A tyrosine on a helix, flanked in sequence by an alanine and a glycine, is the landmark of this site on a GH25 family lysozyme from the Bacillus cereus group. The sequence used may be just one domain of the protein.

Target: MTVIADLSHHETVDWSVTGKVLDFAILRVQDGSRVVDREYKKNVTGCKAYGVPFGNYAFCRFVSENDAKIEARDFWERGDKDAKIWFADIEQDTNV

Starting nanobody: EVQLVESGGGLVQAGGSLRLSCVASGIIISDNVMAWYRQPPGNERDWVATIFKERIGYADSVKGRFTVSRDNAKNTLYLQMNSLEPEDTATYYCWDGDDEIWGQGTLVTVSS

Predicted starting complex, target first:
């Protein structure tokens, strides 16, 4: 069975338990450009310390092409480059 | 009870090599998440490398220069450090992630 967790500031992780059972973690980097997930770096540290491969996740808020470019640049700059995959969650309300 | 004893630290010239060892008792290292950390003088403890099953990871600052490995028969974790730089100067700690136990550390000093 494959165990995957989606992690953001809304979750508390006990890495000494969770780190051995996770096969992959999806870590939220940001909510739009304005909100950096305050737990992201801690979750990256946990994944690396426990050998858990991870992906980066951005919740998209853009409402124009310019907003989208800024969000994409911020996502790339903020995201740890050791991530295996990068996800963008595009909301119904985005207007690009 | 879990004990981790590091050894192999010392003074080395820039560009040189050292191999650190961590002998474990009270655990079987092949079953656990094992890692190396380092604490430069006056700084926080930084992650260096992890080994767990087939999963091996390294901090960006050491990739290509350091290799973590283990000898299961000797219950020993290793860190081979090549192309050492003065910035690698630190106390190096072995860490058992399952029990969250640290070794006492071994000092590595890299001189220019």
């Amino acid at each position: 069975m494959t165990v995957i967790a989606d992690l953001s500031h809304h979750e508390t992780v006990d890495w000494s338990v969770t780190g051995k059972v996770l096969d992959f973690a999806i870590l939220r980097v940001q909510d739009g450009s304005r909100v950096v997930d305050r737990e992201y770096k801690k979750n990256v540290t946990g994944c690396k310390a426990y050998g858990v491969p991870f992906g980066n996740y951005a919740f998209c808020r853009f409402v124009s092409e310019n907003d989208a470019k800024i969000e994409a640049r911020d996502f790339w700059e903020r995201g740890d480059k050791d991530a295996k995959i990068w996800f963008a969650d595009i909301e119904q309300d985005t207007n690009v | 009870e879990v004990q981790l004893v590091e050894s192999g630290g010392g003074l080395v010239q820039a560009g040189g090599s050292l191999r650190l060892s961590c002998v474990a008792s009270g655990i079987i290292i092949s079953d656990n998440v094992m890692a190396w950390y380092r604490q430069p003088p006056g700084n926080e403890r930084d992650w260096v490398a992890t080994i767990f099953k087939e999963r091996i990871g390294y901090a960006d600052s050491v990739k290509g220069r350091f290799t973590v490995s283990r000898d299961n028969a000797k219950n020993t974790l290793y860190l081979q450090m090549n192309s050492l730089e003065p910035e690698d100067t630190a106390t190096y700690y072995c860490w058992d992630g399952d029990d969250e136990i640290w070794g006492q550390g071994t000092l590595v000093t890299v001189s220019s």

All structures and binding outcomes here are predictions from modelling, not measurements. Residues are numbered sequentially along each chain, without an antibody numbering scheme. The landmark is target Tyr50, and Lys20 lies on another helix nearby. Every substitution is in the nanobody, and each candidate is compared with the baseline, the best design so far.

## Candidate 1

Q: Nanobody Thr50, in CDR2, hydrogen-bonds to the target backbone at Lys48 and Ala49 and rests against Ala49 and Tyr50. Does Thr50→Arg do anything to predicted binding?

A: Yes, it weakens it greatly, and no reliable pose emerges. Arginine is probably too long for a spot where threonine fits closely against the helix.

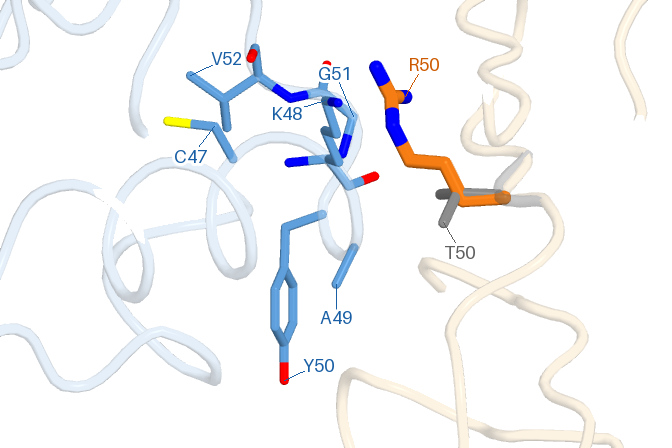
Thr50→Arg laid onto the baseline pose near target Lys48, Ala49 and Tyr50, with the old side chain gray, the new one orange and the target blue. Here and below, any dashes link polar atoms that lie close in one sampled model; the text counts only contacts that most of the models share.

## Candidate 2

Q: Asn32 in CDR1 has no steady contact. Arg55 in CDR2 bonds to the backbone of target Leu22 and Gly51 and pairs with Asp23, while the backbone of Gly97 in CDR3 bonds to target Tyr50. How does Asn32→Ala with Arg55→Leu and Gly97→Glu look for binding?

A: Poor: predicted binding deteriorates sharply, with no convincing placement. Leucine cannot supply arginine's side-chain hydrogen bonds, though any of the three substitutions could contribute.

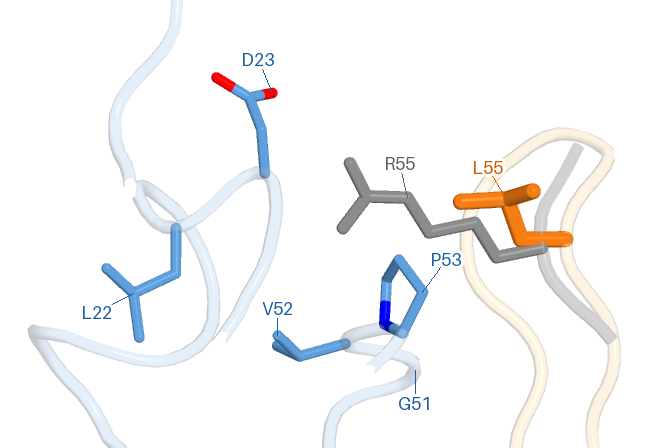
Arg55→Leu laid onto the baseline pose near target Leu22, Asp23 and Gly51.

## Candidate 3

Q: Asp98 in CDR3 lies against target Lys20 and forms a salt bridge with it. Is predicted binding diminished in the Asp98→Ser variant?

A: Yes, severely, and the model cannot settle on a complex. Serine is shorter and uncharged, so losing the charge pairing is the likely cause.

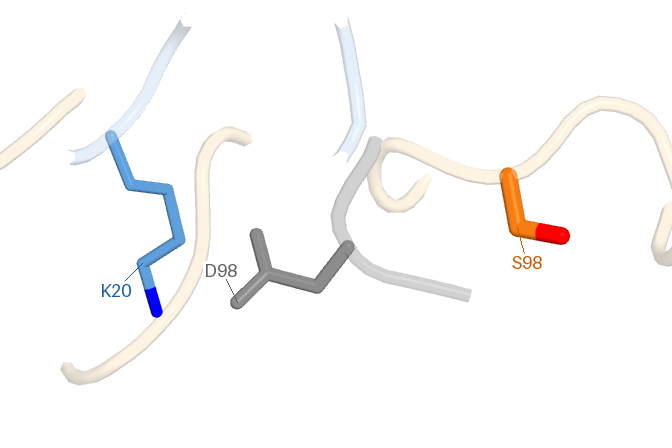
Asp98→Ser laid onto the baseline pose beside target Lys20.

## Candidate 4

Q: Trp95 in CDR3 covers target Ala49 and Tyr50. Is Trp95→Tyr an upgrade over the baseline for predicted binding?

A: No, it is a steep downgrade, without a dependable pose. With the rest of this loop unchanged, the smaller ring may leave too much of that surface uncovered.

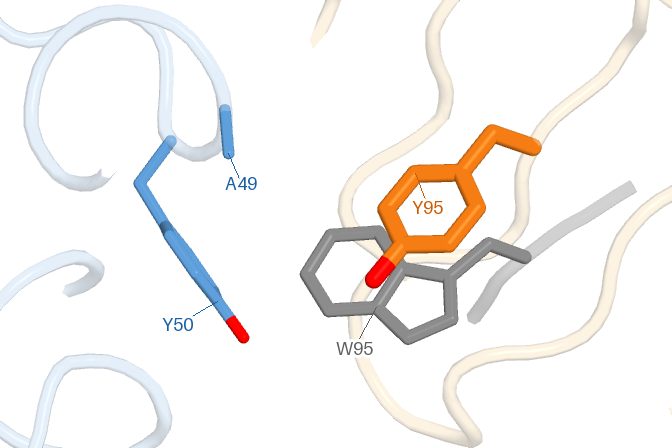
Trp95→Tyr beside target Ala49 and Tyr50.

## Candidate 5

Q: Phe52 in CDR2 leans on target Lys20. What is the net effect of Phe52→Gln on predicted binding?

A: A large net loss, and the docking becomes uncertain. An aromatic face suits lysine's long hydrocarbon stem, and a flexible, polar glutamine is probably a poor replacement.

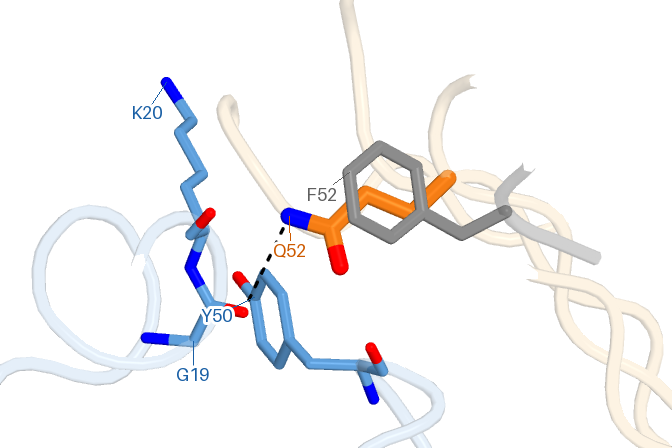
Phe52→Gln near target Gly19, Lys20 and Tyr50.

## Candidate 6

Q: Gly57 in CDR2 has no steady contact with the target. Does Gly57→Gln do anything to predicted binding?

A: Yes, it strengthens it greatly, and this candidate becomes the baseline. Gln57 nestles against target Gly51 and Pro53 and hydrogen-bonds to Lys84, apparently filling space that glycine leaves empty.

Nanobody Trp47 and Arg55 add bonds to the target backbone at Lys48 and Gly19 respectively, and Thr50 now touches target Gly51. These gains seem to outweigh the loss of nanobody Asp31's bond to Lys20 and two salt bridges, from Arg55 to target Asp23 and from Lys63 to target Asp82.

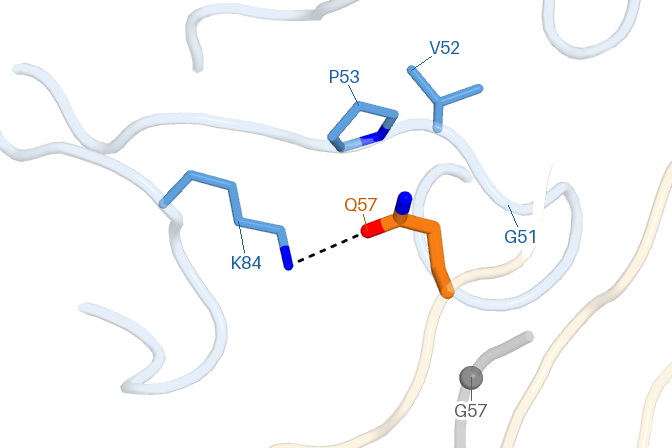
Gly57→Gln with target Gly51, Pro53 and Lys84.

## Candidate 7

Q: Val33 in CDR1 sits against target Lys20 and Tyr50, Ala59 in CDR2 grazes target Asp82, and Trp95 covers target Ala49 and Tyr50. How does Val33→Lys with Ala59→Pro and Trp95→Phe look for binding?

A: Poor: predicted binding falls a long way, and no trustworthy pose remains. Lys33 would bring positive charge close to target Lys20, but the proline or the smaller ring could also be responsible.

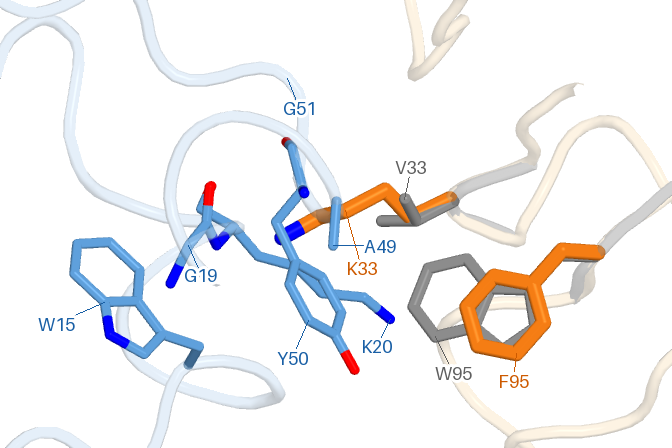
Val33→Lys and Trp95→Phe laid onto the baseline pose near target Lys20, Ala49 and Tyr50.

## Candidate 8

Q: Glu100 in CDR3 only brushes target Tyr50 in this baseline. Is predicted binding diminished in the Glu100→Lys variant?

A: No, it is about the same, so the baseline keeps Glu100. The lysine makes only glancing contact with target Ser16 and Tyr50. Tolerance of a charge reversal suggests a peripheral position.

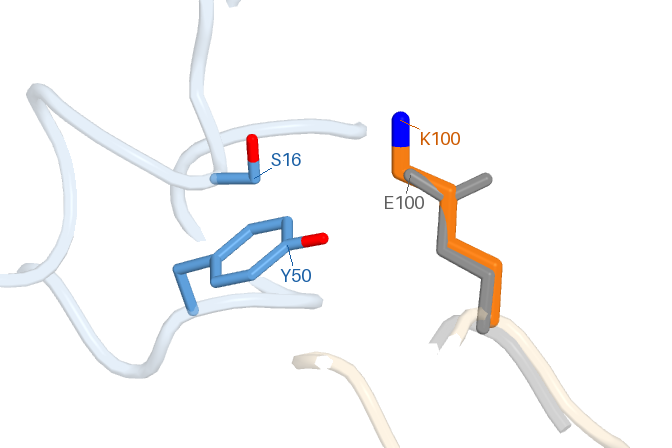
Glu100→Lys near target Ser16 and Tyr50.

## Candidate 9

Q: Nanobody Phe52 still rests on target Lys20. Is Phe52→Tyr an upgrade for predicted binding?

A: No, it is a sideways move, and the baseline stands. Tyrosine lies against Lys20 too, suggesting that the ring does the work and the hydroxyl adds little.

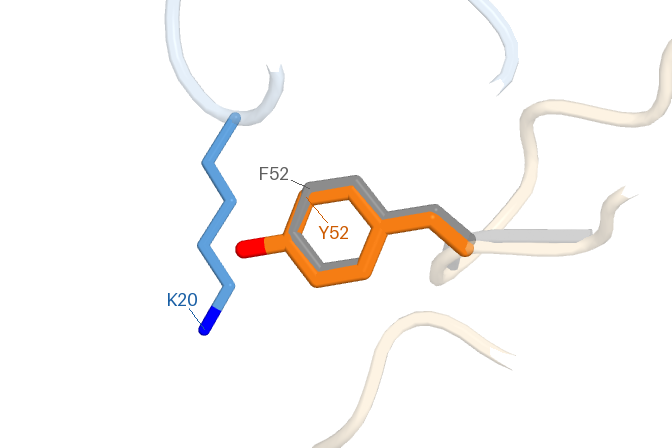
Phe52→Tyr beside target Lys20.

## Candidate 10

Q: Nanobody Arg55 now bonds to the target backbone at Gly19, Leu22, Tyr50 and Gly51. Gly97 bonds to target Tyr50, which Glu100 skims. What is the net effect of Arg55→Phe, Gly97→Ile and Glu100→Ile on predicted binding?

A: A heavy net loss, with no credible complex. Phenylalanine cannot donate arginine's hydrogen bonds, and isoleucine may crowd position 97, but the effects cannot be separated.

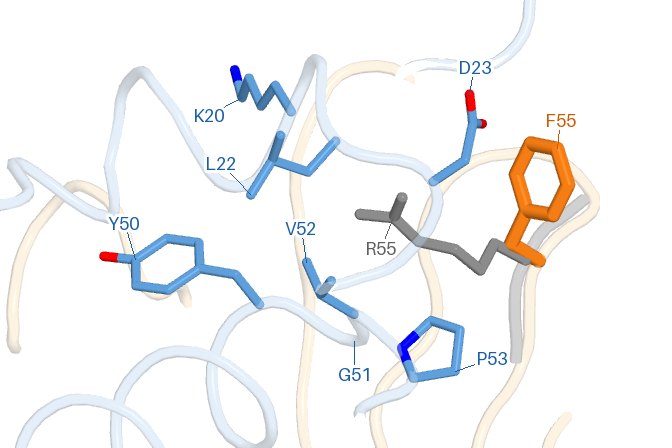
Arg55→Phe laid onto the baseline pose near target Leu22, Tyr50 and Gly51.

## Candidate 11

Q: Asp31 in CDR1 lightly touches target Lys20, Phe52 leans on it, and Arg55 bonds to the target backbone. Do Asp31→Gln, Phe52→Arg and Arg55→Ser together do anything to predicted binding?

A: Yes, they weaken it greatly. Gln31 and Ser55 make no steady contact. Arg52 takes over backbone bonds to target Leu22 and Tyr50 and touches Gly51, but neither it nor Val33 rests on Lys20. Moving the arginine seems to restore only part of its role while giving up the ring.

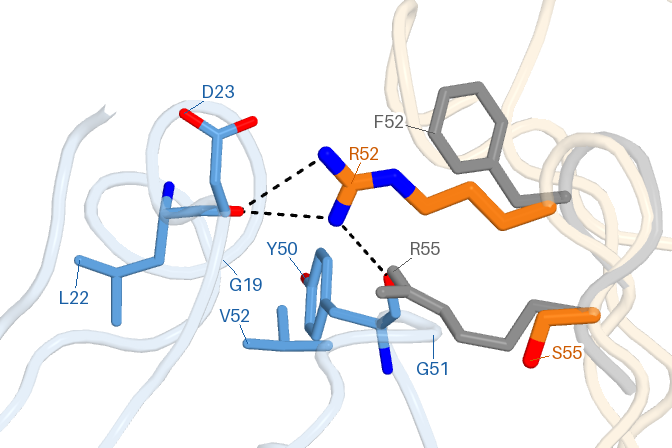
Arg55→Ser and Phe52→Arg near target Leu22, Tyr50 and Gly51, with the old binder laid onto the new pose.

## Candidate 12

Q: Nanobody Thr50 bonds to the target backbone at Lys48 and Ala49, Arg55 bonds to it around Leu22 and Gly51, and Ala59 grazes target Asp82. How does Thr50→Ala with Arg55→Gln and Ala59→Arg look for binding?

A: Poor: predicted binding is much worse, and the placement is unreliable. Alanine has no hydroxyl, and glutamine has less reach than arginine, so both sets of bonds may suffer. No single substitution can be blamed.

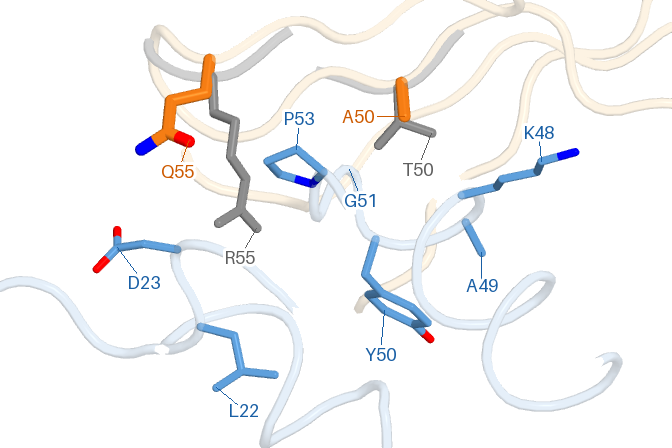
Arg55→Gln and Thr50→Ala laid onto the baseline pose near target Leu22, Lys48, Ala49 and Gly51.

## Candidate 13

Q: The ring of nanobody Phe52 lies against target Lys20. Is predicted binding diminished in the Phe52→Lys variant?

A: Yes, greatly. Lys52 still touches Lys20 and bonds to the target backbone at Gly19 and Leu22. However, Arg55 loses those same bonds, and Val33 loses contact with Lys20. The lysine appears to compete with its neighbor while removing a useful ring.

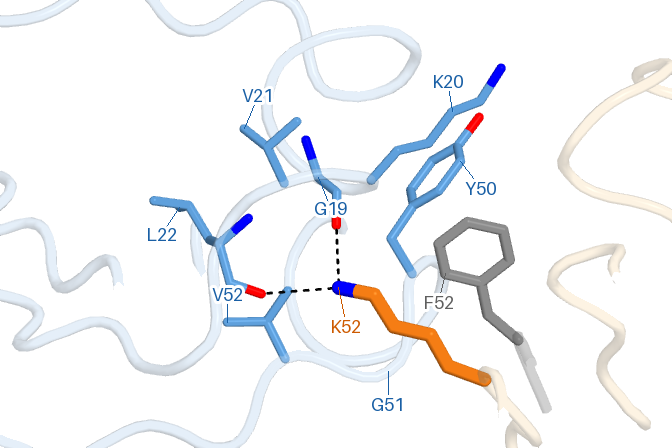
Phe52→Lys with target Gly19, Lys20 and Leu22.

## Candidate 14

Q: Ala35 in CDR1 makes only faint contact with target Ala49. Is Ala35→Gly an upgrade for predicted binding?

A: No, it is a major downgrade, with no secure pose. So faint a contact does not explain this; glycine may loosen the nanobody's own structure.

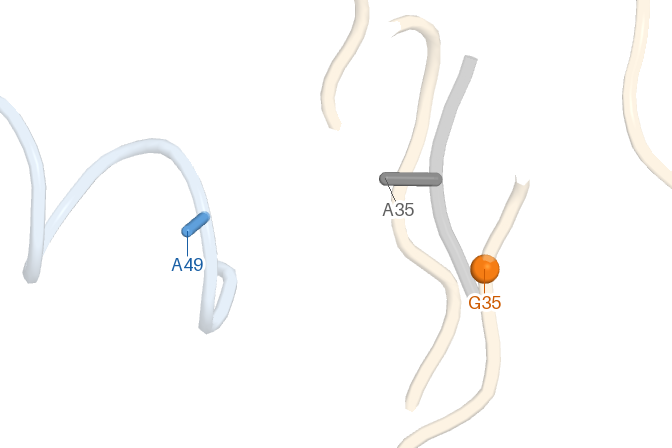
Ala35→Gly near target Ala49.

## Candidate 15

Q: Phe52 rests on target Lys20, Trp95 covers target Ala49 and Tyr50, and the Gly97 backbone bonds to Tyr50. What is the net effect of Phe52→Tyr, Trp95→Tyr and Gly97→Pro on predicted binding?

A: A clear net gain, and all three enter the baseline. Tyr52 stays on Lys20. Tyr95 only brushes Ala49, while Pro97 now covers Ala49 and Tyr50, and nanobody Asp98 gains backbone and side-chain hydrogen bonds to target Tyr50.

Alone, Phe52→Tyr is neutral in the predictions, and Trp95→Tyr harms the starting design. Proline may take over the surface that tryptophan vacates and stiffen the loop, but it is never tested alone, so the gain belongs to the combination.

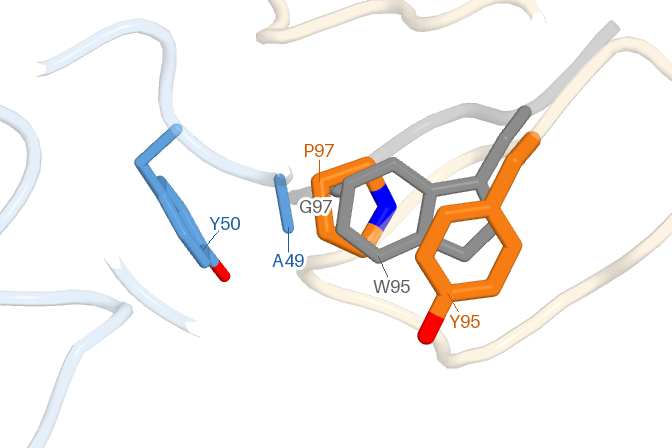
Gly97→Pro and Trp95→Tyr beside target Ala49 and Tyr50.

## Candidate 16

Q: Val33 touches target Lys20 and Tyr50. Gln57 contacts target Gly51, Pro53 and Lys84, and Asp98 pairs with Lys20 and bonds to Tyr50. Do Val33→Lys, Gln57→Phe and Asp98→Tyr together do anything to predicted binding?

A: Yes, they weaken it drastically, leaving the pose unresolved. Plausibly, target Lys20 loses its acidic partner and gains a repelling neighbor, while phenylalanine cannot keep the hydrogen bond to Lys84.

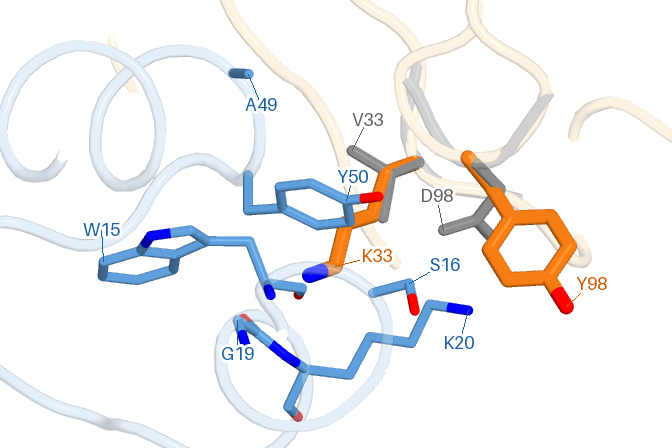
Val33→Lys and Asp98→Tyr laid onto the baseline pose near target Lys20 and Tyr50.

## Candidate 17

Q: Nanobody Val33, Tyr52 and Asp98 all meet target Lys20, and Val33 and Asp98 also reach Tyr50. How does Val33→Lys with Tyr52→Leu and Asp98→Thr look for binding?

A: Poor: predicted binding drops steeply, with no well-defined complex. The ring and negative charge beside Lys20 disappear as a positive charge arrives, and any of these could matter.

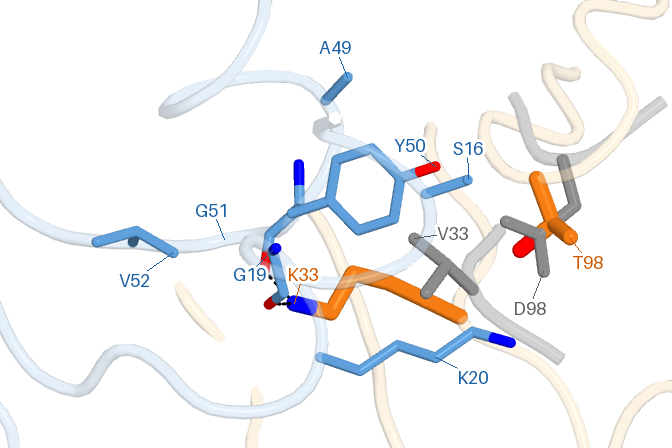
Val33→Lys and Asp98→Thr near target Lys20 and Tyr50.

## What this target wants

The best design is candidate 15, carrying Phe52→Tyr, Gly57→Gln, Trp95→Tyr and Gly97→Pro. Its predicted binding is far better than the start's, though the modelled interface is only moderately confident.

Final nanobody: EVQLVESGGGLVQAGGSLRLSCVASGIIISDNVMAWYRQPPGNERDWVATIYKERIQYADSVKGRFTVSRDNAKNTLYLQMNSLEPEDTATYYCYDPDDEIWGQGTLVTVSS

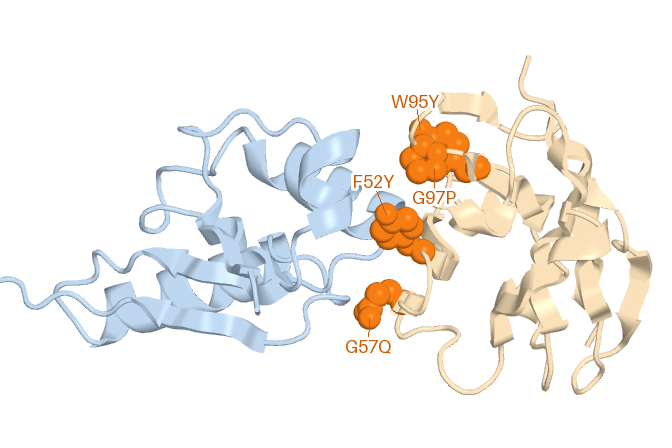
The final complex, with the target pale blue, the nanobody pale orange and the side chains that differ from the start as orange spheres.

Around target Lys20, the predictions favor an aromatic ring at nanobody position 52 and aspartate at 98, with Val33 alongside. They favor covering target Ala49 and Tyr50, either with Trp95 or, in the best design, with Pro97 accompanied by Tyr95.

The exposed target backbone is served by compact Thr50 and framework Trp47 near Lys48, and by long Arg55, which bridges the Gly19 and Gly51 regions. Glutamine at 57 extends the interface to target Pro53 and Lys84 and gives the clearest single gain. Position 100 tolerates either charge.

The predictions disfavor arginine at nanobody position 50, glutamine or lysine at 52, serine at 98, glycine at 35 and shrinking Trp95 on its own. Lysine at 33 and replacements for Arg55 also look risky, although they appear only in combinations.